The starting design is a nanobody directed at a DUF3293 domain-containing protein from Idiomarina. Every structure and outcome here is a computed prediction, plausible but untested by experiment.

Target sequence: MDATLLEHYKNTDYWFVVNGQKMTLSVGSTNSDFNTLCHDLNCKTGAFITAYNPQSRQLTFDENRERNQQLEAELVGFKGIRYFYGAGQDRSLQWPAEESFMVFGAQQQTVIDLARRYQQNAFLWIEYRHAAVLIDV

Starting nanobody: QVQLQESGGGLVQPGGSLRLSCAASGFIEEIILMRWYRQAPGEEREFVAFITRFFGSTNYADSVKGRFTISRDNGKNTLYLQMNSLKPEDTAVYFCVAEDSGGRESWGQGTQVTVSS

Modelled complex:
């Protein structure tokens, strides 16, 4: 992974909304709200994924939304997962926000396969009581 | 808790059109998926169409593809089913279904559609 791209991911807020409440993940940090949600949802894993901007090439707004339409259709077909709306927002505002999904209860390999299908360089992975990490795809 | 109320059913001749509505109320902010199902007398419930909450992806049963269109309003609290080129085999009770992020489903009471010559 390019060093500039890695620094961008580390300088990004990954927020999502549950019951009207915004929660934010960051690379390298644990999150107590995530741990509580794992309890409530009876799961131990979270993945923050998007279909926006394949290979970090900026697409148009409409192209990116169409890609997330396809990803959302796949997510509703998976059993045993829950997902929530969110976005990745670079703190320095050098990159546009990327509309995204926070997915609970998926196996990591399933998310790796999704990320590859949508040509994503990485995604954020977090497990119950562990720090969020980037998974290079 | 989500409450769903369907409307717009009725009698129509073959080749006609109807537009069904489903008003959602209550705890609607957690809805991620809306669906239409139908059930003819003596048959099992049959999937008709769905639309996803955030990006509006749609899917249709083969039997209705190209004739029916699922949509929702800007406020995301009313679901529609535009039914064109109706056939006698479309006769059924049509149900609106909502699924929330916790996997809970809520069903409406249904609205009767009758297509007869």
């Amino acid at each position: 992974m390019d060093a500039t791209l890695l620094e961008h991911y580390k300088n990004t807020d990954y927020w999502f909304v549950v019951n009207g409440q915004k929660m934010t993940l960051s690379v390298g940090s644990t999150n107590s709200d995530f741990n509580t949600l794992c309890h409530d949802l009876n799961c131990k894993t979270g993945a923050f994924i998007t279909a926006y901007n394949p290979q970090s090439r900026q697409l148009t707004f409409d192209e990116n939304r169409e890609r997330n339409q396809q990803l959302e259709a796949e997510l509703v077909g998976f059993k045993g997962i829950r997902y929530f709306y969110g976005a990745g927002q670079d703190r320095s505002l050098q990159w546009p926000a990327e509309e995204s999904f926070m997915v609970f209860g998926a196996q990591q390999q399933t998310v790796i396969d999704l990320a590859r299908r949508y040509q994503q360089n990485a995604f954020l992975w977090i497990e119950y009581r562990h720090a969020a990490v980037l998974i290079d795809v | 808790q989500v409450q769903l109320q369907e409307s717009g059913g009725g009698l129509v001749q073959p080749g006609g059109s109807l537009r069904l509505s489903c008003a959602a109320s209550g705890f609607i902010e957690e809805i991620i998926l809306m669906r239409w199902y139908r059930q003819a007398p003596g048959e099992e419930r049959e999937f008709v169409a769905f639309i996803t909450r955030f990006f509006g992806s749609t899917n249709y049963a083969d039997s209705v593809k190209g004739r029916f269109t699922i949509s929702r309003d800007n406020g995301k609290n009313t679901l529609y089913l535009q039914m064109n080129s109706l056939k006698p085999e479309d006769t059924a009770v049509y149900f609106c279904v909502a699924e929330d992020s916790g996997g809970r489903e809520s069903w409406g009471q249904g609205t009767q559609v009758t297509v007869s010559s």

Numbering is sequential along each chain, not by an antibody scheme. CDR2 lies against a target helix: the binder's Thr52 hydrogen-bonds to target Glu72, while its Phe54 and Phe55 reach between that helix and neighboring strands. The binder's Leu33 and Phe50 rest on target Val76. Its Glu30, Ile32 and Ser101 meet the target's Asn19, Tyr83 and Phe84, respectively.

## Step 1: positions 30 and 54

With proline in place of Glu30 and leucine in place of Phe54, the binder ranks far lower than the start. The original residues touch the target at Asn19 and around Tyr83 and Tyr85. The variant cannot be placed reliably, so neither swap can be singled out.

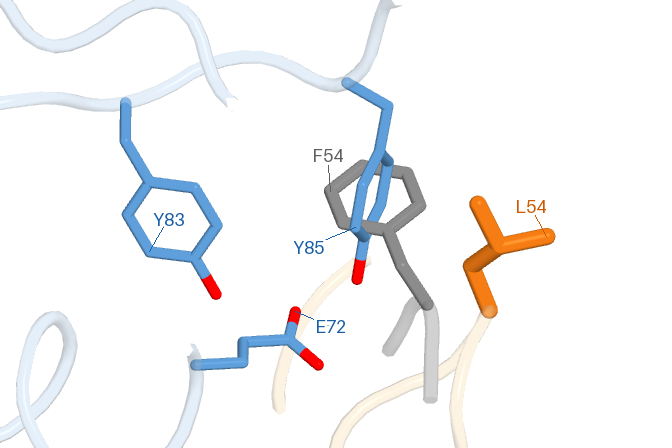
Leucine in place of Phe54 near target Glu72, Tyr83 and Tyr85, with the old side chain gray, the new one orange and target residues blue. Only one of the repeated predictions is pictured each time, with dashes for its possible hydrogen bonds; the text goes by what most predictions agree on, which may be fewer bonds.

## Step 2: positions 54 and 102

Asparagine in place of Phe54, with serine in place of Gly102, underperforms in silico. Asn54 still touches target Tyr85 but loses the contacts with Glu72 and Tyr83. That loss may outweigh the gains, which include a backbone hydrogen bond between Ser102 and target Arg82.

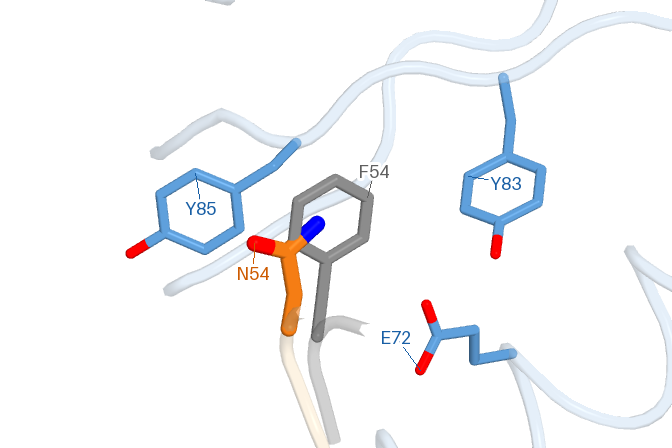
Asparagine in place of Phe54, near target Glu72, Tyr83 and Tyr85.

## Step 3: position 52

Serine in place of Thr52 is strongly disfavored by the calculation, and no dependable pose emerges. Threonine hydrogen-bonds to target Glu72 and lies against Glu72 and Val76. Serine keeps the hydroxyl, which suggests that threonine's methyl group matters, perhaps by filling space and orienting the bond.

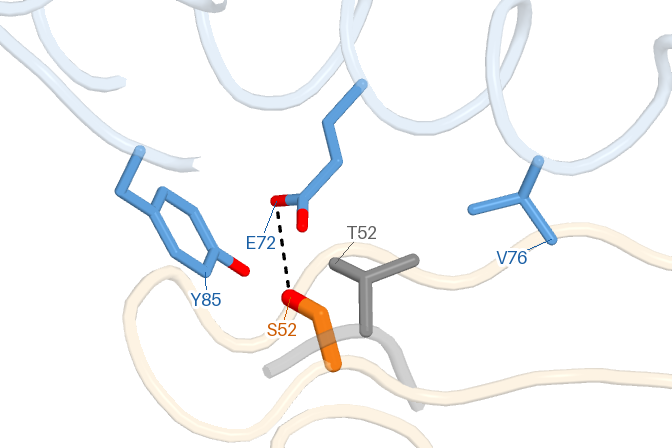
Serine in place of Thr52, near target Glu72, Val76 and Tyr85.

## Step 4: position 103

Putting tryptophan in place of Gly103 makes the design rank lower. Glycine has no stable contact, whereas the indole rests on target Gly80 and Arg82. These added contacts do not explain the decline.

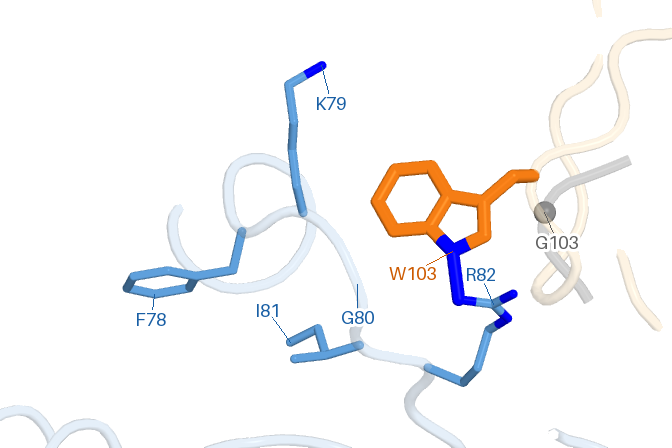
Tryptophan in place of Gly103, beside target residues Phe78 through Arg82.

## Step 5: position 30

Asparagine in place of Glu30 outperforms the start in silico and becomes the current lead. Where glutamate simply leans on target Asn19, asparagine hydrogen-bonds to it. An amide can both donate and accept, which probably suits this partner. The binder's Gly56 also gains a backbone hydrogen bond with target Gln69.

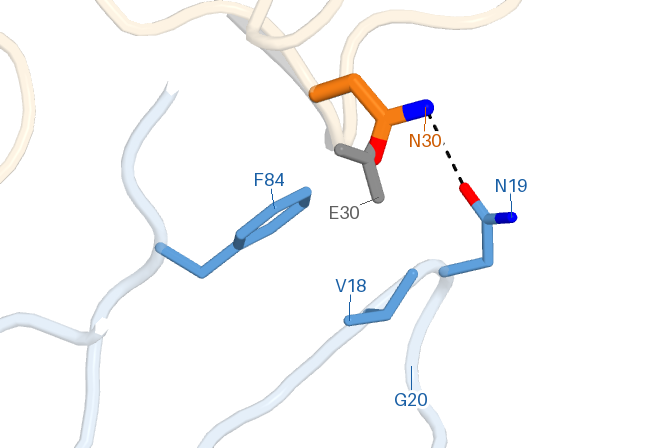
Asparagine in place of Glu30, near target Asn19 and Phe84.

## Step 6: positions 54, 99 and 101

The swaps are arginine in place of Phe54, arginine in place of the binder's Glu99, and glycine in place of Ser101. Together they rank higher, and all three join the current lead.

Arg54 gives up contacts with target Glu72 and Tyr83 but stays against Tyr85. It gains a salt bridge to the target's Glu99 and backbone hydrogen bonds with target Arg65 and Tyr85, though it sits near Arg65's like charge. Arg99 bonds to the backbone of target Ile81, and Gly101 pairs backbone to backbone with target Tyr83. This polar network plausibly accounts for the gain, but the credit cannot be divided.

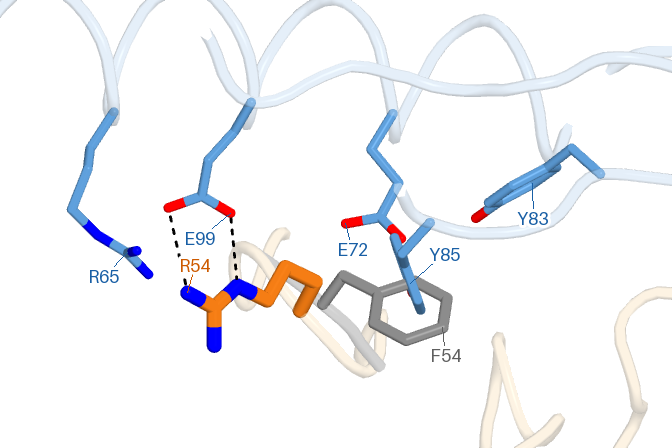
Arginine in place of Phe54, near target Arg65, Tyr85 and Glu99.

## Step 7: positions 32 and 52

Valine in place of Ile32 plus aspartate in place of Thr52 is predicted to be severely damaging, and the pose becomes uncertain. Valine offers less surface to target Tyr83 and Tyr85, while aspartate would bring a negative charge to target Glu72. Either could be responsible.

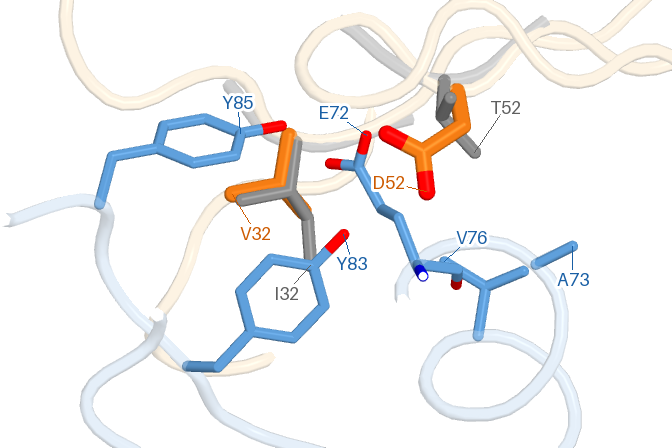
Valine in place of Ile32 and aspartate in place of Thr52, laid onto the earlier pose near target Glu72, Tyr83 and Tyr85.

## Step 8: position 33

Valine in place of Leu33 ranks about level with the current lead. Both touch target Val76, so a smaller aliphatic group seems sufficient. Contacts gained by the binder's Arg35 and Arg99 bring no net benefit, and leucine stays.

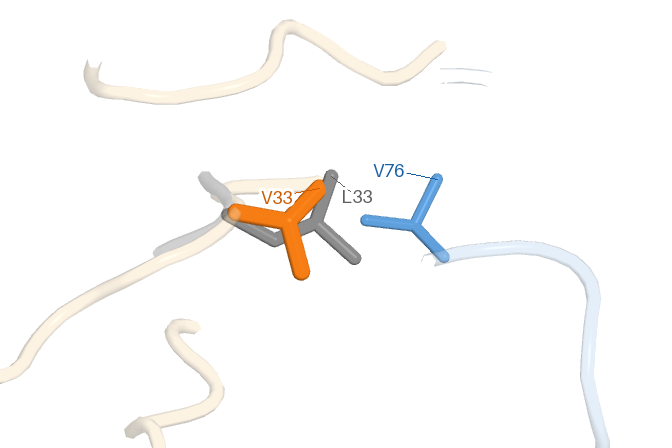
Valine in place of Leu33, beside target Val76.

## Step 9: positions 54 and 101

With glycine in place of Arg54 and serine in place of Gly101, the design underperforms badly in silico and has no trustworthy pose. Serine already occupied position 101 in the start, so suspicion falls on Gly54, which can neither pair with target Glu99 nor cover Tyr85. The paired swaps leave that unproven.

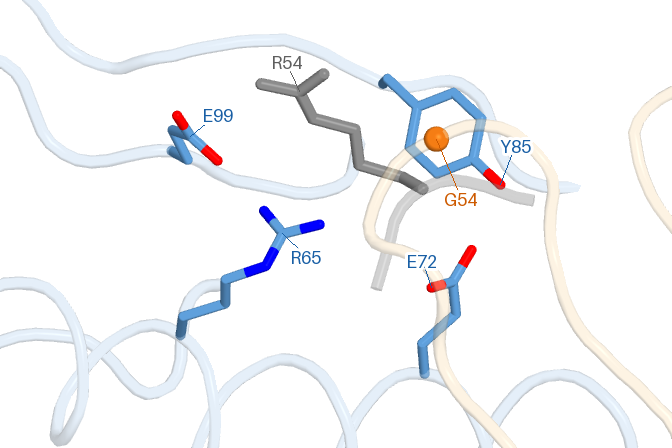
Glycine in place of Arg54, near target Arg65, Tyr85 and Glu99.

## Step 10: positions 53, 55 and 101

Alanine in place of Arg53, methionine in place of Phe55 and arginine in place of Gly101 together rank far lower. In the current lead, Arg53 touches target Tyr85, and Phe55 nestles among target residues including Arg65, Asn68 and Phe101. Removing the ring may be costly, but without a credible pose that is conjecture.

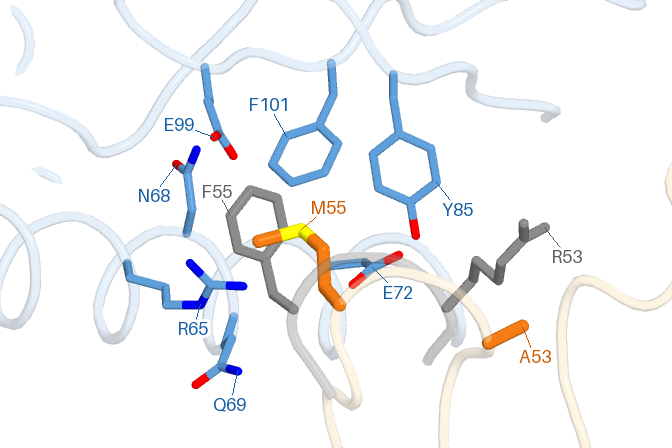
Methionine in place of Phe55 and alanine in place of Arg53, near target Asn68, Tyr85 and Phe101.

## Step 11: positions 57 and 102

Alanine in place of Ser57, combined with phenylalanine in place of Gly102, is predicted to be advantageous, and both enter the current lead. Gly102 only grazes the target, whereas Phe102 covers a hydrophobic patch of target Val18, Leu37, Leu41 and Phe84. Ala57 keeps the contact with target Ala73 and adds Gln69. Burying the patch is an appealing explanation, although neither swap is tested alone.

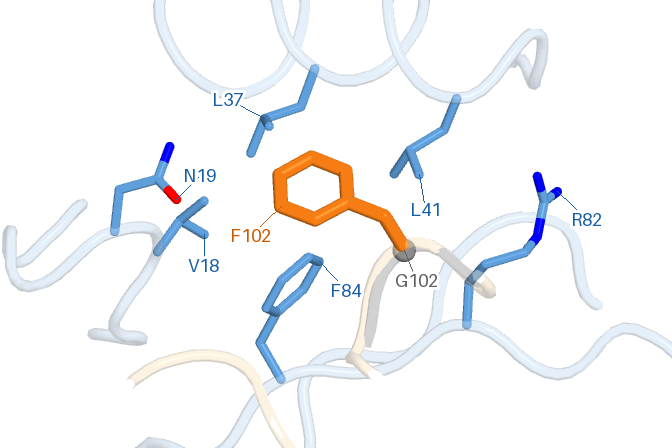
Phenylalanine in place of Gly102, near target Val18, Leu37, Leu41 and Phe84.

## Step 12: position 56

Arginine in place of Gly56 leaves the ranking essentially unchanged and is not kept. A glancing contact with target Gln69 becomes a backbone hydrogen bond, while the binder's Asn30 loses touch with target Phe84. The long side chain apparently adds little.

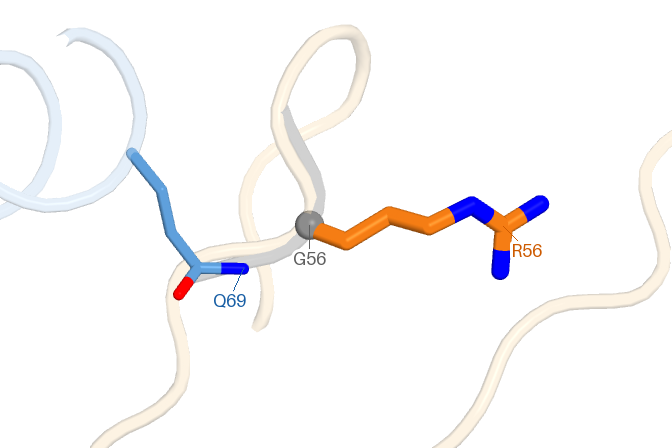
Arginine in place of Gly56, beside target Gln69.

## Step 13: positions 52, 57 and 103

Here the binder takes isoleucine in place of Thr52, valine in place of Ala57 and leucine in place of Gly103. The calculation heavily disfavors the set and gives no reliable placement. Isoleucine cannot make threonine's hydrogen bond to target Glu72, though added bulk at the other sites may contribute.

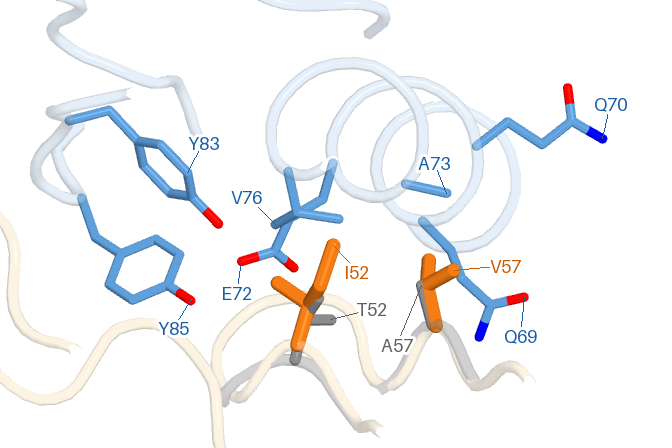
Isoleucine in place of Thr52 and valine in place of Ala57, laid onto the earlier pose near target Gln69, Glu72 and Ala73.

## Step 14: positions 53, 56 and 101

Valine in place of Arg53, serine in place of Gly56 and methionine in place of Gly101 are predicted to be tolerated, with no clear gain. Val53 largely lets go of target Tyr85, and Met101 trades the backbone pairing with target Tyr83 for contact with Phe84. New backbone hydrogen bonds, from Ser56 to target Gln69 and Phe102 to target Arg82, may compensate. The current lead stands.

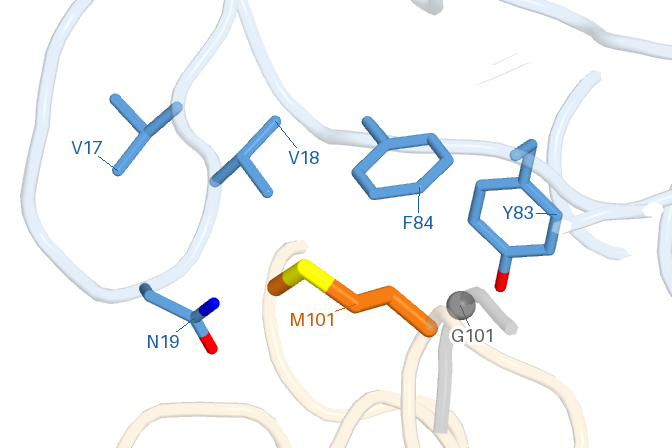
Methionine in place of Gly101, near target Tyr83 and Phe84.

## Step 15: positions 53, 55 and 57

A variant with phenylalanine in place of Arg53, histidine in place of Phe55 and threonine in place of Ala57 ranks lower. Phe53 scarcely reaches target Tyr85, and His55 no longer packs against target Arg65 or Gln69, although it has backbone bonds to both. A new hydrogen bond from Thr57 to target Glu72 seems insufficient to offset this.

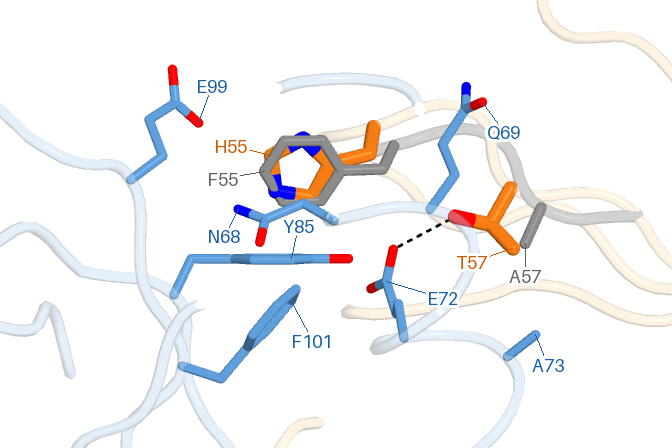
Histidine in place of Phe55 and threonine in place of Ala57, near target Asn68, Gln69 and Glu72.

## Step 16: position 55

Tyrosine in place of Phe55 performs about equally in silico. The ring occupies the same site and adds hydrogen bonds to target Asn68 and Glu99, while the binder's Arg53 loses its backbone bond with target Tyr85. The cost of stripping water from the hydroxyl may also cancel the gain. Phenylalanine stays.

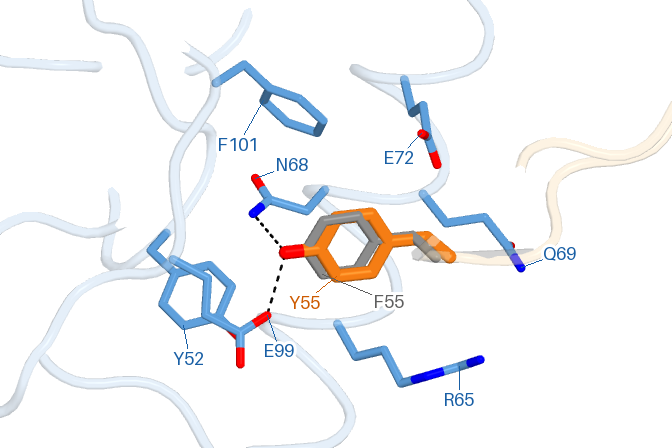
Tyrosine in place of Phe55, near target Asn68, Glu99 and Phe101.

## Step 17: position 99

Lysine in place of Arg99 makes little difference to the calculation and is not adopted. The hydrogen bond to the backbone of target Ile81 disappears, suggesting that it contributes little.

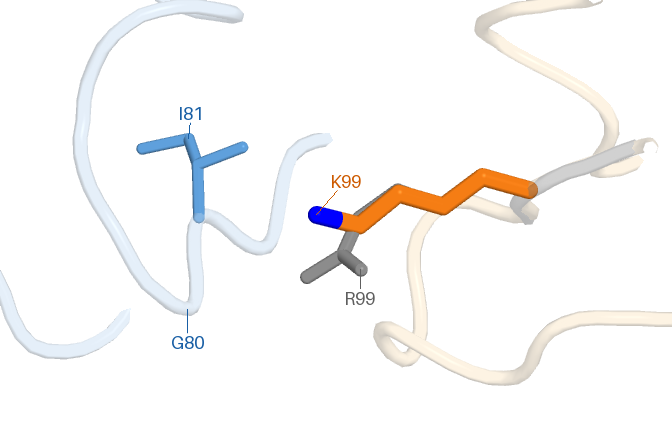
Lysine in place of Arg99, beside target Gly80 and Ile81.

## Step 18: positions 30 and 52

Lysine in place of Asn30, with valine in place of Thr52, ranks far below the current lead. Lys30 loses the hydrogen bonds to target Asn19. Val52 matches threonine's shape and still touches target Glu72, but cannot hydrogen-bond to it. The binder's Arg53 also leaves target Tyr85. Both swaps remove polar contacts, so both may share the blame.

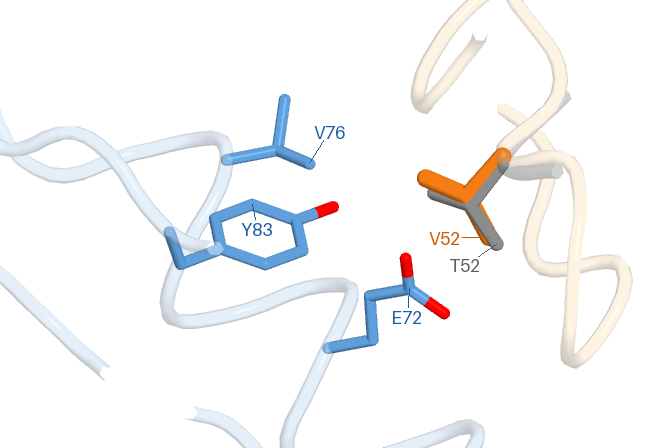
Valine in place of Thr52, near target Glu72, Val76 and Tyr83.

## The resulting design

The best design is the one from step 11. It ranks far higher than the start, with a confidently predicted interface, and carries Asn30, Arg54, Ala57, Arg99, Gly101 and Phe102.

Final nanobody: QVQLQESGGGLVQPGGSLRLSCAASGFIENIILMRWYRQAPGEEREFVAFITRRFGATNYADSVKGRFTISRDNGKNTLYLQMNSLKPEDTAVYFCVARDGFGRESWGQGTQVTVSS

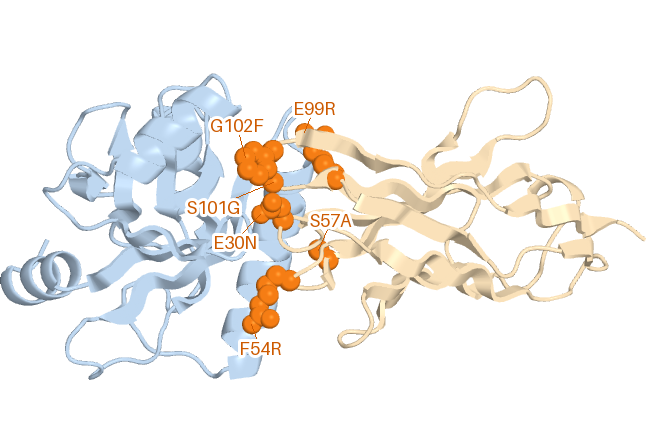
The final complex, with the target pale blue, the binder pale orange and side chains that differ from the start as orange spheres.

## What this target wants

The predictions favor threonine at binder position 52, offering both a hydroxyl and a methyl near target Glu72 and Val76. Every variant replacing it ranks far lower, though only serine is tested alone. They also favor phenylalanine or tyrosine at 55 and asparagine at 30, facing target Asn19. On the evidence of combined swaps, they prefer arginine at 54, reaching target Glu99, a small residue at 57, and a hydrophobic ring at 102 over the patch around target Leu37 and Phe84.

Binder positions 33, 56 and 99 look more forgiving, as do 53 and 101 in one combination. The changes to avoid are replacing Thr52, shrinking residue 54 and adding bulk at 103. Extra contacts or hydrogen bonds alone do not guarantee better predicted binding.